Notebook: VH and VL changes against a T20D4.11-like domain

The target is the T20D4.11-like domain-containing protein from Caenorhabditis briggsae; the sequence shown may be one domain of it.

Target sequence: MRKINTTCTDFLKCATKFKCGRTRKDVEEINKAVTLCDFHAFHLSPGWLDCVEKLDTTCVREWDPFPDLEGTEEENTVKQKEACRNFFGKDNCMEKEMLDMCSLDLWEDIRKHYLATNKVIKACDFD

Starting antibody, VH and VL: VH: QVQLKQSGPGLVQPGGSLSITCTVSGFSLTKYGVHWVRQSPGKGLEWLGVIFMYDTIKYNTPFTSRLSINKDNSKSQVFFKMNSLQSNDTAIYYCARSDYRYPHILEYWGQGTLVTVSA VL: DIQMTQSPVILSVSPGERVSFSCRASQSISNQLHWYQQRTNGSPRLLIKYATQSVSGIPSRFSGSGSGTDFTLSINSVESEDIADYYCQQSLQALLTFGAGTKLELK

Computed backbone of the complex, before any changes:
């Protein structure tokens, strides 16, 4: 965890320099790596940590939008389908609780990071 | 115009119950939370609880057993009820609307309801 | 719980003077500190949010500074309408707490 964060921090410092003079495909792959590093860094941010501290509910404890897929193909398909249906919790409870208990700005950041990460790893097809 | 209008003052006997209605206008209870705060000479401003736009309810710990906050979005009303009042519950009780972006900032306040508990 | 300590209890100043109100938190609250004004027989009124951010409709003579544990509200030229009690409030924890207040008086 600490080693991964250091690698992402070093990468983010250099990422803008690597984009100069590159093809669109190369820039797109760099942007994907930036997205994944930003996702990791976001979960270490004071805003995230302060919000999660306020949430002590079944919704936040059961929220697993990117589950481990270590079972059979049938088990993984069911798991992925359920995770996508409840991407922001059952009945959108993560959105509702974060808007009630944290802030609009934080919810918008959470939504942005999770949807961007989903697009990179192609976990859910939301159209 | 954002307004929070509270029901009038109350005289409550020890052990009695307090009910205050906060009627709101200029905004929807489906988009903003409403907090309750009281003010007394001994304790100053004391936060009591909140009901948020998606119906999350929180109470200050000492009040959890005797405080109830509810709302009716269609009537634009928030209902505050507290039981088992004693003399140290004498205070001015306020409802206050939270800020749109930041639900723990109390942006607009009602006029206050003086509640006196006397034998 | 986070305790908010305001000092002094009373500030006495002449019109036109600069005045500062102190609020100290028992632990770091980052910038999650808000200031309220309450005139005699009135309800509290939000003045400053997140330690330093202006609020629409509040005169520009009001400003806030600080972060962490030590916070200051300032009025750069006191007017007679500023006679009031001033309160700070933290929002780091869901259990909101207020300071005991500072009374502003004119000499």
């Amino acid at each position: 965890m600490r080693k991964i964060n250091t690698t992402c921090t070093d990468f983010l410092k250099c990422a803008t320099k690597f984009k100069c003079g590159r093809t669109r495909k190369d820039v797109e792959e760099i942007n994907k790596a930036v997205t994944l590093c930003d996702f990791h860094a976001f979960h270490l941010s004071p805003g995230w940590l302060d919000c999660v501290e306020k949430l002590d509910t079944t919704c936040v404890r059961e929220w697993d939008p990117f589950p481990d897929l270590e079972g059979t193909e049938e088990e993984n398909t069911v798991k992925q389908k359920e995770a996508c249906r409840n991407f922001f919790g059952k009945d959108n409870c993560m959105e509702k609780e974060m808007l009630d208990m944290c802030s609009l700005d934080l919810w918008e950041d959470i939504r942005k990071h999770y949807l961007a990460t989903n697009k990179v790893i192609k976990a859910c097809d939301f159209d | 115009q954002v307004q929070l209008k509270q029901s009038g003052p109350g005289l409550v006997q020890p052990g009695g119950s307090l009910s205050i209605t906060c009627t709101v206008s200029g905004f929807s209870l489906t988009k903003y939370g409403v907090h309750w705060v009281r003010q007394s000479p001994g304790k100053g401003l004391e936060w009591l609880g909140v009901i948020f736009m998606y119906d999350t309810i929180k109470y200050n710990t000492p009040f959890t057993s005797r405080l109830s906050i509810n709302k009716d979005n269609s009537k634009s009303q928030v209902f505050f009820k507290m039981n088992s009042l004693q003399s140290n519950d004498t205070a001015i009780y306020y409802c206050a609307r939270s800020d749109y972006r930041y639900p723990h900032i109390l942006e607009y306040w009602g006029q206050g309801t003086l509640v006196t508990v006397s034998a | 719980d986070i305790q908010m300590t305001q000092s002094p209890v009373i500030l006495s100043v002449s019109p036109g003077e600069r005045v500062s109100f102190s609020c100290r938190a028992s632990q770091s609250i980052s910038n999650q500190l808000h200031w309220y004004q309450q005139r005699t027989n009135g309800s509290p009124r939000l003045l400053i949010k997140y330690a330093t951010q202006s609020v629409s409709g509040i005169p520009s003579r009001f400003s806030g500074s600080g972060s962490g544990t030590d916070f200051t509200l300032s009025i750069n030229s006191v007017e007679s309408e500023d006679i009031a009690d001033y309160y700070c409030q933290q929002s780091l924890q869901a259990l909101l707490t207020f300071g005991a207040g500072t009374k502003l008086e004119l000499k």

Every structure and every outcome below is computed, and no experiment has yet checked any of them. Residues are numbered sequentially along each chain as shown.

1. This design makes two changes to the starting antibody: VH tyrosine 54 to histidine, in CDR-H2, and VL alanine 94 to arginine, in CDR-L3. Tyr54 packs against target Lys96, Leu99 and Asp100, and its backbone hydrogen-bonds to Asp100. Ala94 only grazes target Lys54 and Met101. The double mutant is predicted to bind the target about as avidly as the parent sequence, which stays in place. His54 keeps all of Tyr54's contacts and adds a hydrogen bond to Asp100, while Arg94 packs against Met101. Histidine is also aromatic and polar, which may be why it substitutes well here.

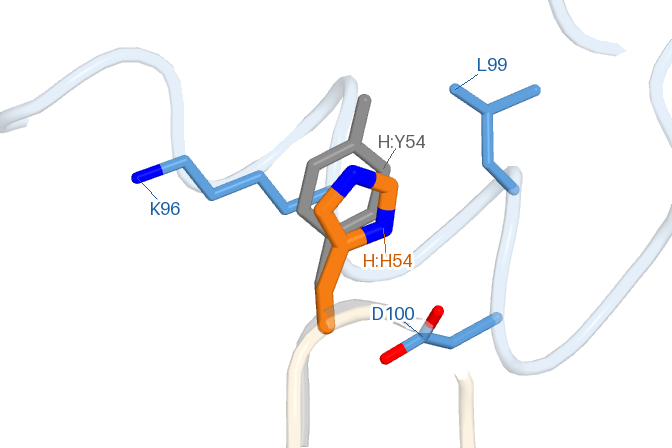
VH tyrosine 54 to histidine, with the old side chain in gray, the new one in orange and target Lys96, Leu99 and Asp100 in blue. Here and below, any dashes link polar atoms that lie close in one sampled model; the discussion ignores those that don't recur across predictions.

2. Two neighbours in CDR-H2 change: VH phenylalanine 52 to tyrosine and VH methionine 53 to arginine. Phe52 packs on target Asp100 and Met101; Met53 packs on Leu99. Introducing the pair is predicted to raise binding to the target, and this design becomes the parent sequence. Tyr52 holds the same two residues, while Arg53 makes only light contact with Leu99 and Asp100. Elsewhere, VH Arg101 gains a salt bridge with target Glu108, and VH His104 loses its hydrogen bond to the backbone of Met101. A positive charge near acidic Asp100 may help, but the two changes are not separated.

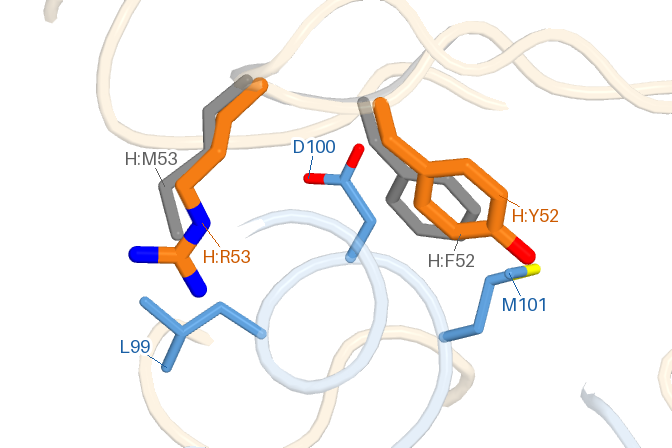
VH phenylalanine 52 to tyrosine and methionine 53 to arginine, beside target Leu99, Asp100 and Met101.

3. One change in CDR-H3: VH arginine 101 to glycine. Arg101 packs on target Leu104, shares a backbone-to-backbone hydrogen bond with it, and forms salt bridges with Asp105 and Glu108. The variant's modelled grip on the target is looser than before, so the parent sequence stands. Gly101 keeps only the backbone hydrogen bond. The likely reason is the loss of a positive side chain that was paired with two acids.

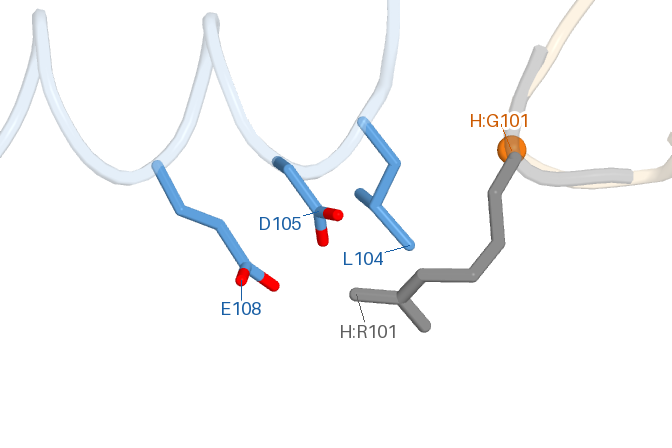
VH arginine 101 to glycine, with target Leu104, Asp105 and Glu108.

4. Three VH changes come together: tyrosine 52 to aspartate and threonine 56 to alanine in CDR-H2, and proline 103 to isoleucine in CDR-H3. Tyr52 packs on target Asp100 and Met101. Thr56 packs on Asp100 and hydrogen-bonds to it. Pro103 packs on Asp100, Met101, Cys102 and Ser103. For this variant, predicted affinity falls sharply relative to the parent sequence, which is kept. The model finds no placement it can trust, so there are no new contacts to read. An aspartate at 52 would probably be repelled by target Asp100, though the set does not show which change does the harm.

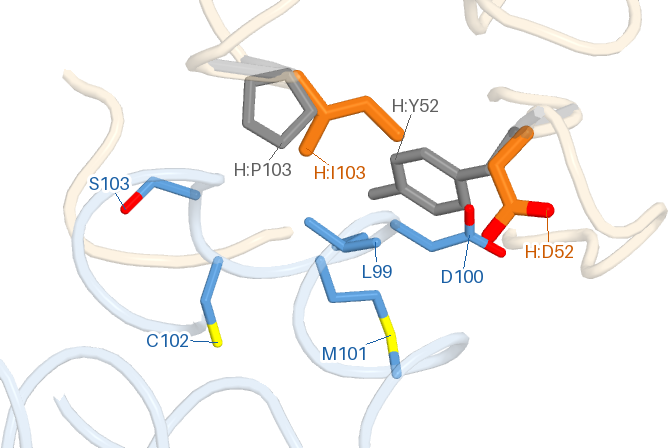
VH tyrosine 52 to aspartate and proline 103 to isoleucine, laid onto the earlier design's pose, with target Leu99 through Ser103.

5. Two adjacent CDR-H3 residues change: VH tyrosine 102 to threonine and VH proline 103 to phenylalanine. Tyr102 packs on target Ser103 and Asp105 and hydrogen-bonds to Asp105; Pro103 covers Asp100 through Ser103. Record: substitution set tyrosine 102 to threonine, proline 103 to phenylalanine; predicted standing against the parent sequence: underperforms it by a wide margin. The parent is unchanged. No reliable pose emerges. Threonine lacks the aromatic ring and phenylalanine is bulkier than proline, so either change could be responsible.

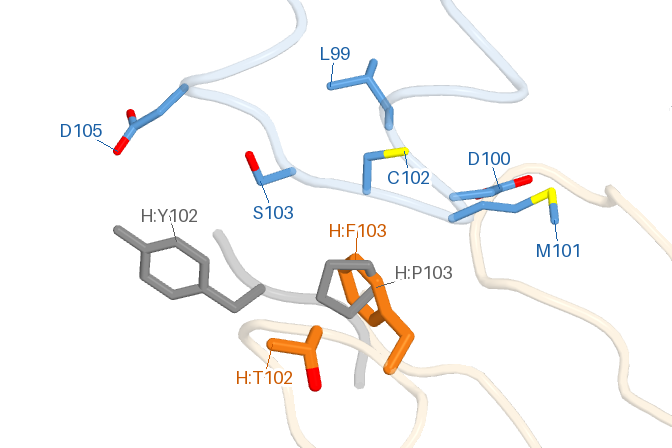
VH tyrosine 102 to threonine and proline 103 to phenylalanine, near target Leu99 through Ser103 and Asp105.

6. Position 102 changes alone: VH tyrosine 102 to proline. The tyrosine's contacts are those just described, with Ser103 and Asp105. The mutant should, by prediction, bind the target far less avidly than the parent sequence, which remains. Again the model settles on no dependable pose. Proline stiffens the backbone and cannot form the tyrosine's side-chain hydrogen bond, which may disturb the loop.

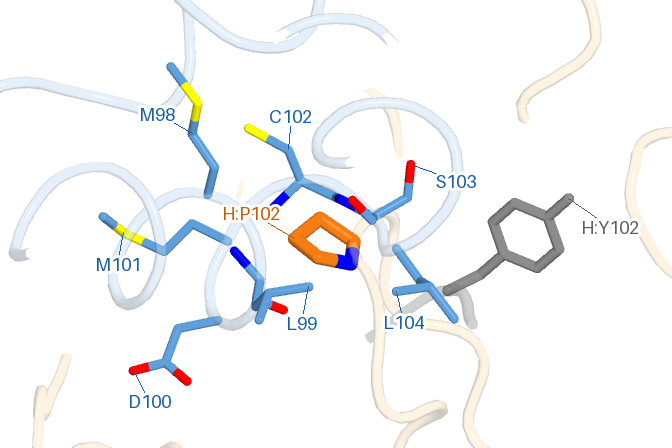
VH tyrosine 102 to proline, laid onto the earlier design's pose, with target Met98 through Leu104.

7. In CDR-H2, VH aspartate 55 changes to asparagine. Asp55 sits at the edge of the interface and just reaches target Asp100. Introducing asparagine is predicted to lower binding to the target, and the parent sequence stays. Asn55 touches Asp100 just as lightly, but contacts shift elsewhere. VH Tyr54 no longer packs on Lys96, Tyr100 no longer packs on Leu104, and Arg101 loses its backbone hydrogen bond with Leu104; VL Ala94 gains packing on Lys54. The change removes a negative charge, but its direct contacts do not explain the result.

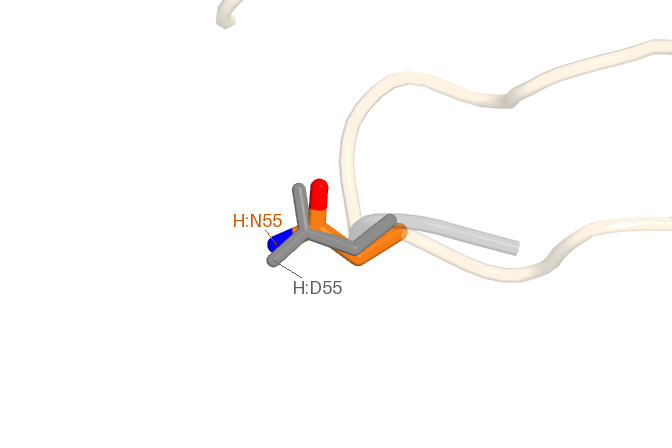
VH aspartate 55 to asparagine; no target residue is close enough to be drawn.

8. Position 102 changes again: VH tyrosine 102 to aspartate. In the parent sequence, Tyr102 still packs on target Ser103 and Asp105 and hydrogen-bonds to Asp105. The variant's grip on the target is predicted to be tighter than before, and it becomes the parent sequence. Yet Asp102 only skims Cys102 and Ser103, and VH Pro103 loses its packing on Ser103. The contacts do not account for the gain, particularly with acidic Asp105 nearby.

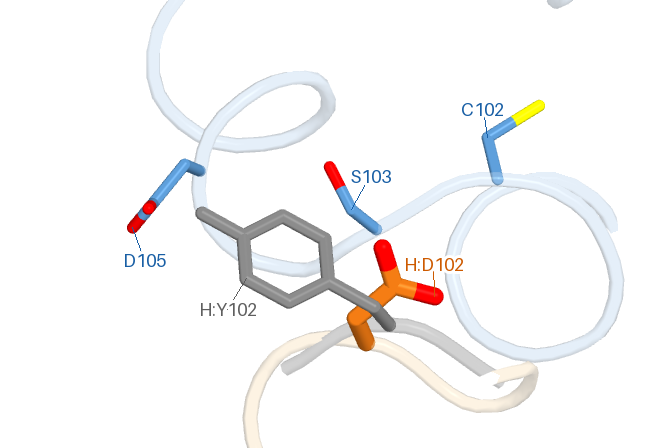
VH tyrosine 102 to aspartate, with target Cys102, Ser103 and Asp105.

9. Two CDR-H2 changes: VH tyrosine 52 to arginine and VH tyrosine 54 to alanine. Tyr52 packs on target Asp100 and Met101. Tyr54 packs on Lys96, Leu99 and Asp100, with a backbone hydrogen bond to Asp100. For this variant, modelled affinity drops steeply relative to the parent sequence, which is retained. No trustworthy pose is found. The design removes two aromatic rings at once, a plausible cause that cannot be assigned to either position.

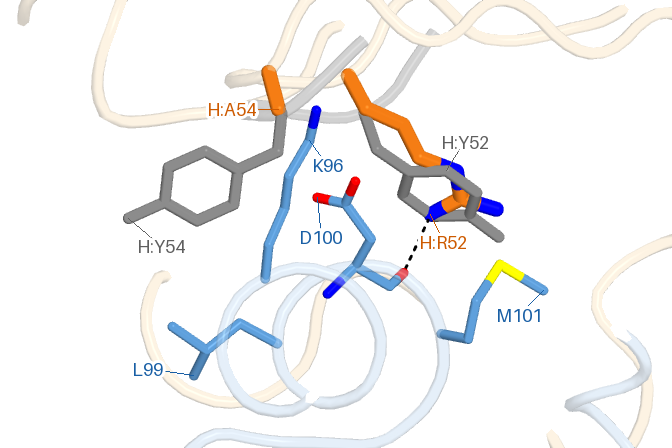
VH tyrosine 52 to arginine and tyrosine 54 to alanine, near target Lys96, Leu99, Asp100 and Met101.

10. In CDR-L3, VL serine 91 changes to alanine. Ser91 makes only slight contact with target Lys54. Record: substitution serine 91 to alanine; predicted standing against the parent sequence: underperforms it. The parent is kept. Ala91 gains a backbone hydrogen bond to Lys96, while VH Lys58 stops packing on Met101. Alanine lacks serine's hydroxyl, but with one contact gained and another lost, the cause stays unclear.

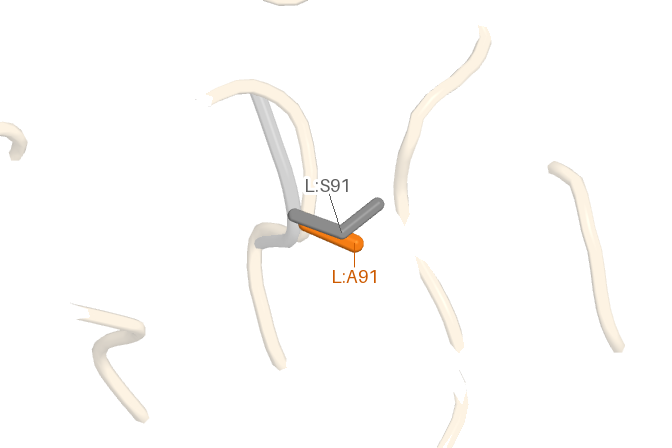
VL serine 91 to alanine, the old binder laid onto the new pose; no target residue is close enough to be drawn.

11. Two VH changes: tyrosine 52 to histidine in CDR-H2 and proline 103 to leucine in CDR-H3. Tyr52 packs on target Asp100 and Met101; Pro103 now packs on Asp100 and Cys102. The double mutant is expected to bind the target much less avidly than the parent sequence, which stays. The model gives no pose worth reading. Histidine is smaller than tyrosine and leucine is more flexible than proline; either could matter, and the pair does not say which.

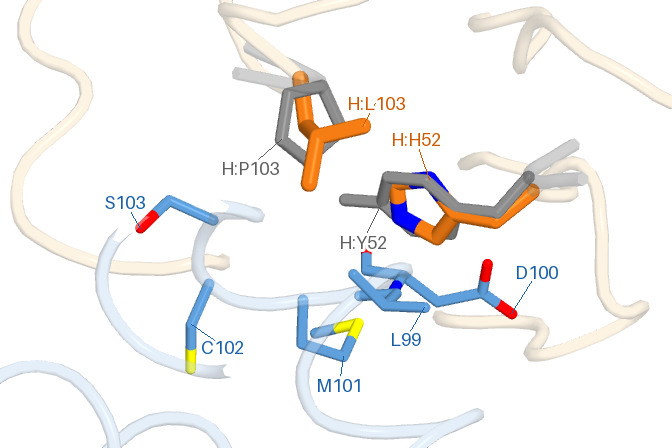
VH tyrosine 52 to histidine and proline 103 to leucine, with target Leu99 through Ser103.

12. Three VH changes: tyrosine 54 to phenylalanine and aspartate 55 to alanine in CDR-H2, and arginine 101 to tryptophan in CDR-H3. Tyr54 holds target Lys96, Leu99 and Asp100; Asp55 brushes Asp100; Arg101 packs on Leu104, shares a backbone hydrogen bond with it, and forms a salt bridge with Asp105. Introducing the set is predicted to lower binding to the target severely, so the parent sequence remains. Phe54 and Ala55 keep their predecessors' contacts. Trp101 keeps those with Leu104 and packs on Asp105, but has no charge to pair with it. That lost salt bridge may contribute, as with glycine in design 3. Small gains by VH Pro103, VH His104 and VL Ser91 do not compensate.

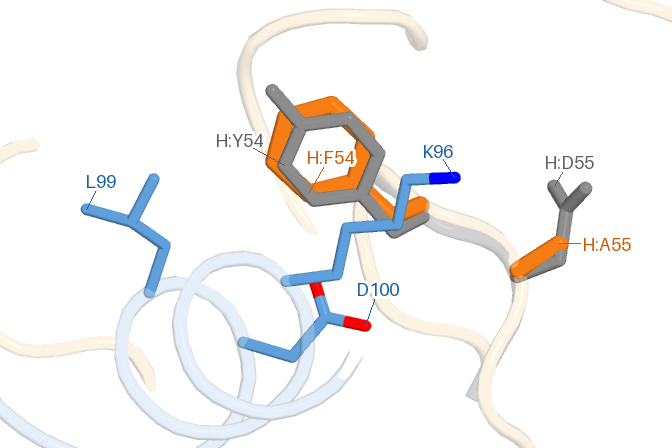
VH tyrosine 54 to phenylalanine and aspartate 55 to alanine, with target Lys96, Leu99 and Asp100.

13. In CDR-L1, VL glutamine 32 changes to arginine. Gln32 has no lasting contact with the target. The variant's modelled grip is about as tight as before, and the parent sequence stands. Arg32 makes no lasting contact either, which fits the level result.

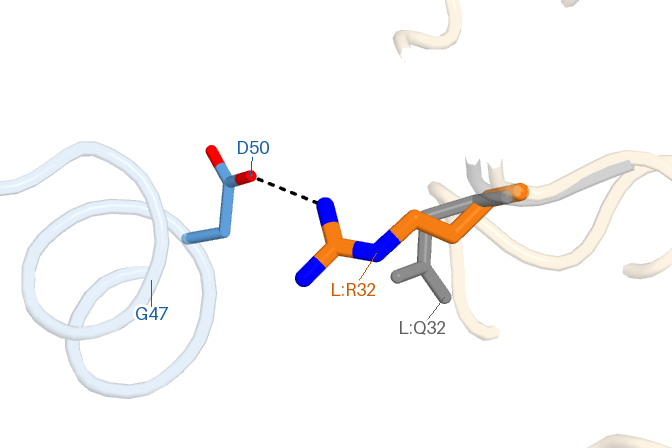
VL glutamine 32 to arginine, with target Gly47 and Asp50.

14. In CDR-H2, VH threonine 56 changes to isoleucine. Thr56 packs on target Asp100 and hydrogen-bonds to it through both backbone and side chain. For this variant, predicted affinity stays roughly level with the parent sequence, which is kept. Ile56 loses those hydrogen bonds but packs on Glu97, Asp100 and Met101, and VL Ser91 gains a backbone hydrogen bond to Lys54. Added nonpolar contact may offset the lost polar ones.

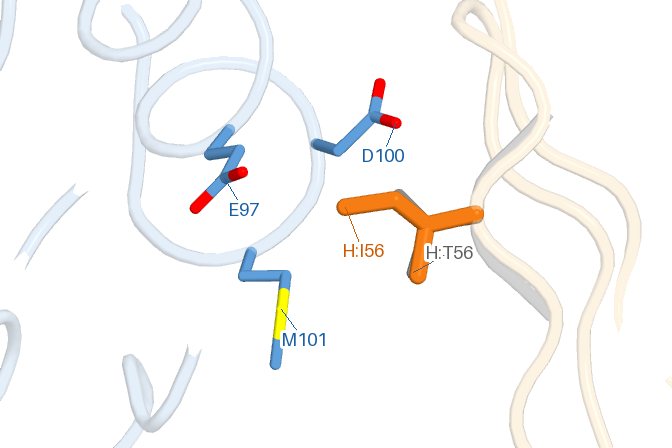
VH threonine 56 to isoleucine, with target Glu97, Asp100 and Met101.

15. Three changes span both chains: VH tyrosine 52 to phenylalanine, VL glutamine 32 to arginine and VL alanine 94 to tyrosine. Tyr52 packs on target Asp100 and Met101, Gln32 has no steady contact, and Ala94 barely reaches Lys54 and Met101. Record: substitution set tyrosine 52 to phenylalanine, glutamine 32 to arginine, alanine 94 to tyrosine; predicted standing against the parent sequence: outperforms it. This design becomes the parent. Phe52 keeps both contacts, Tyr94 packs on Lys54, and Arg32 still touches nothing steadily. VH Thr56 gains packing on Met101 as VH Lys58 loses it. Since arginine 32 alone left binding level, the gain more likely comes from position 52, position 94 or both.

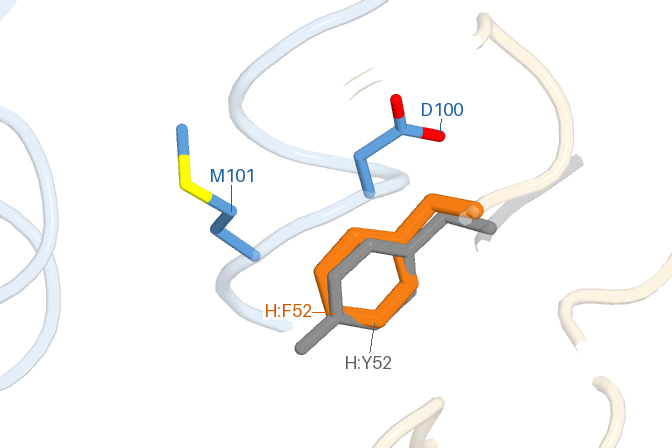
VH tyrosine 52 to phenylalanine, with target Asp100 and Met101.

16. Two VH changes: tyrosine 54 to arginine in CDR-H2 and proline 103 to alanine in CDR-H3. Tyr54 packs on target Lys96, Leu99 and Asp100, with its backbone hydrogen bond to Asp100; Pro103 packs on Asp100 and Cys102. The double mutant is predicted to bind the target far less avidly than the parent sequence, which stays. No dependable pose results. Arginine lacks an aromatic ring and may be repelled by Lys96, but the loss of Pro103 could matter as much.

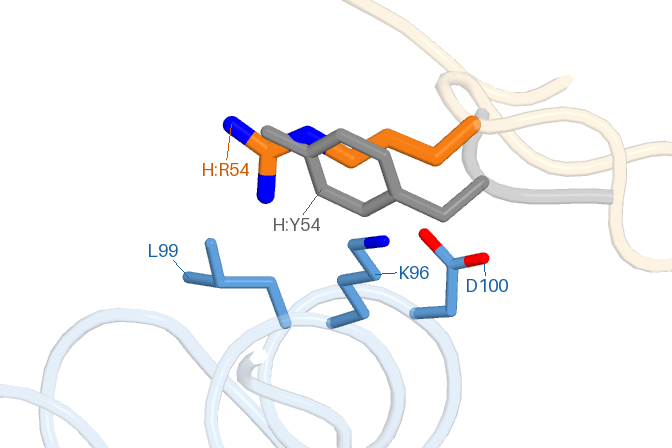
VH tyrosine 54 to arginine, with target Lys96, Leu99 and Asp100.

The best design overall is the one from paragraph 15. It differs from the starting antibody by VH Arg53 and Asp102 and VL Arg32 and Tyr94; VH position 52 is phenylalanine again. It is predicted to bind far better than the start, with moderate confidence in its interface.

Final antibody, VH and VL: VH: QVQLKQSGPGLVQPGGSLSITCTVSGFSLTKYGVHWVRQSPGKGLEWLGVIFRYDTIKYNTPFTSRLSINKDNSKSQVFFKMNSLQSNDTAIYYCARSDYRDPHILEYWGQGTLVTVSA VL: DIQMTQSPVILSVSPGERVSFSCRASQSISNRLHWYQQRTNGSPRLLIKYATQSVSGIPSRFSGSGSGTDFTLSINSVESEDIADYYCQQSLQYLLTFGAGTKLELK

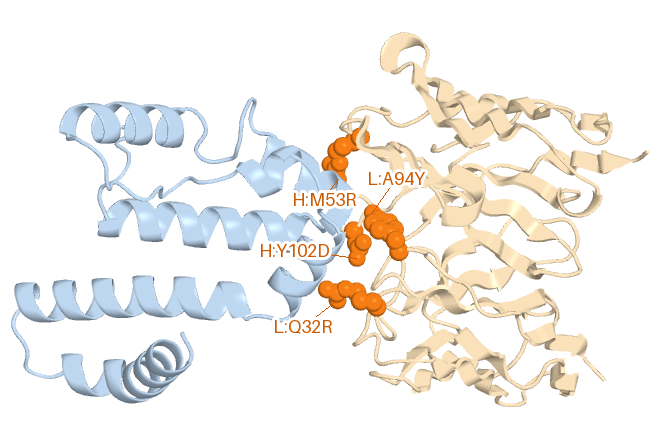
The whole final complex, with the target in pale blue, the binder in pale orange and the side chains that differ from the start as orange spheres.

What this target wants from a binder, as far as the predictions go, is a close fit around Lys96 to Asp105, with the light chain reaching Asp50 and Lys54. At VH 52 they favor phenylalanine or tyrosine against Asp100 and Met101; aspartate, arginine and histidine all appear in designs that fall far, though always with other changes. At VH 54 an aromatic residue looks safest: histidine is tolerated, while alanine and arginine appear only in failing combinations. VH 101 should stay arginine, whose charge pairs with Asp105. VH 103 is best left as proline, since isoleucine, phenylalanine, leucine and alanine all coincide with large losses, never tested alone. VH 102 favors aspartate over tyrosine, for reasons the contacts do not show, and proline there is best avoided. VH 56 accepts threonine or isoleucine. VH Asp55 and VL Ser91 are better kept, despite their slight contacts. Arginine at VH 53 and tyrosine at VL 94 appear in improved designs, but neither has been isolated. VH Tyr100, VH His104 and VL Leu92 also touch the target in the final model, and their replacements remain untested.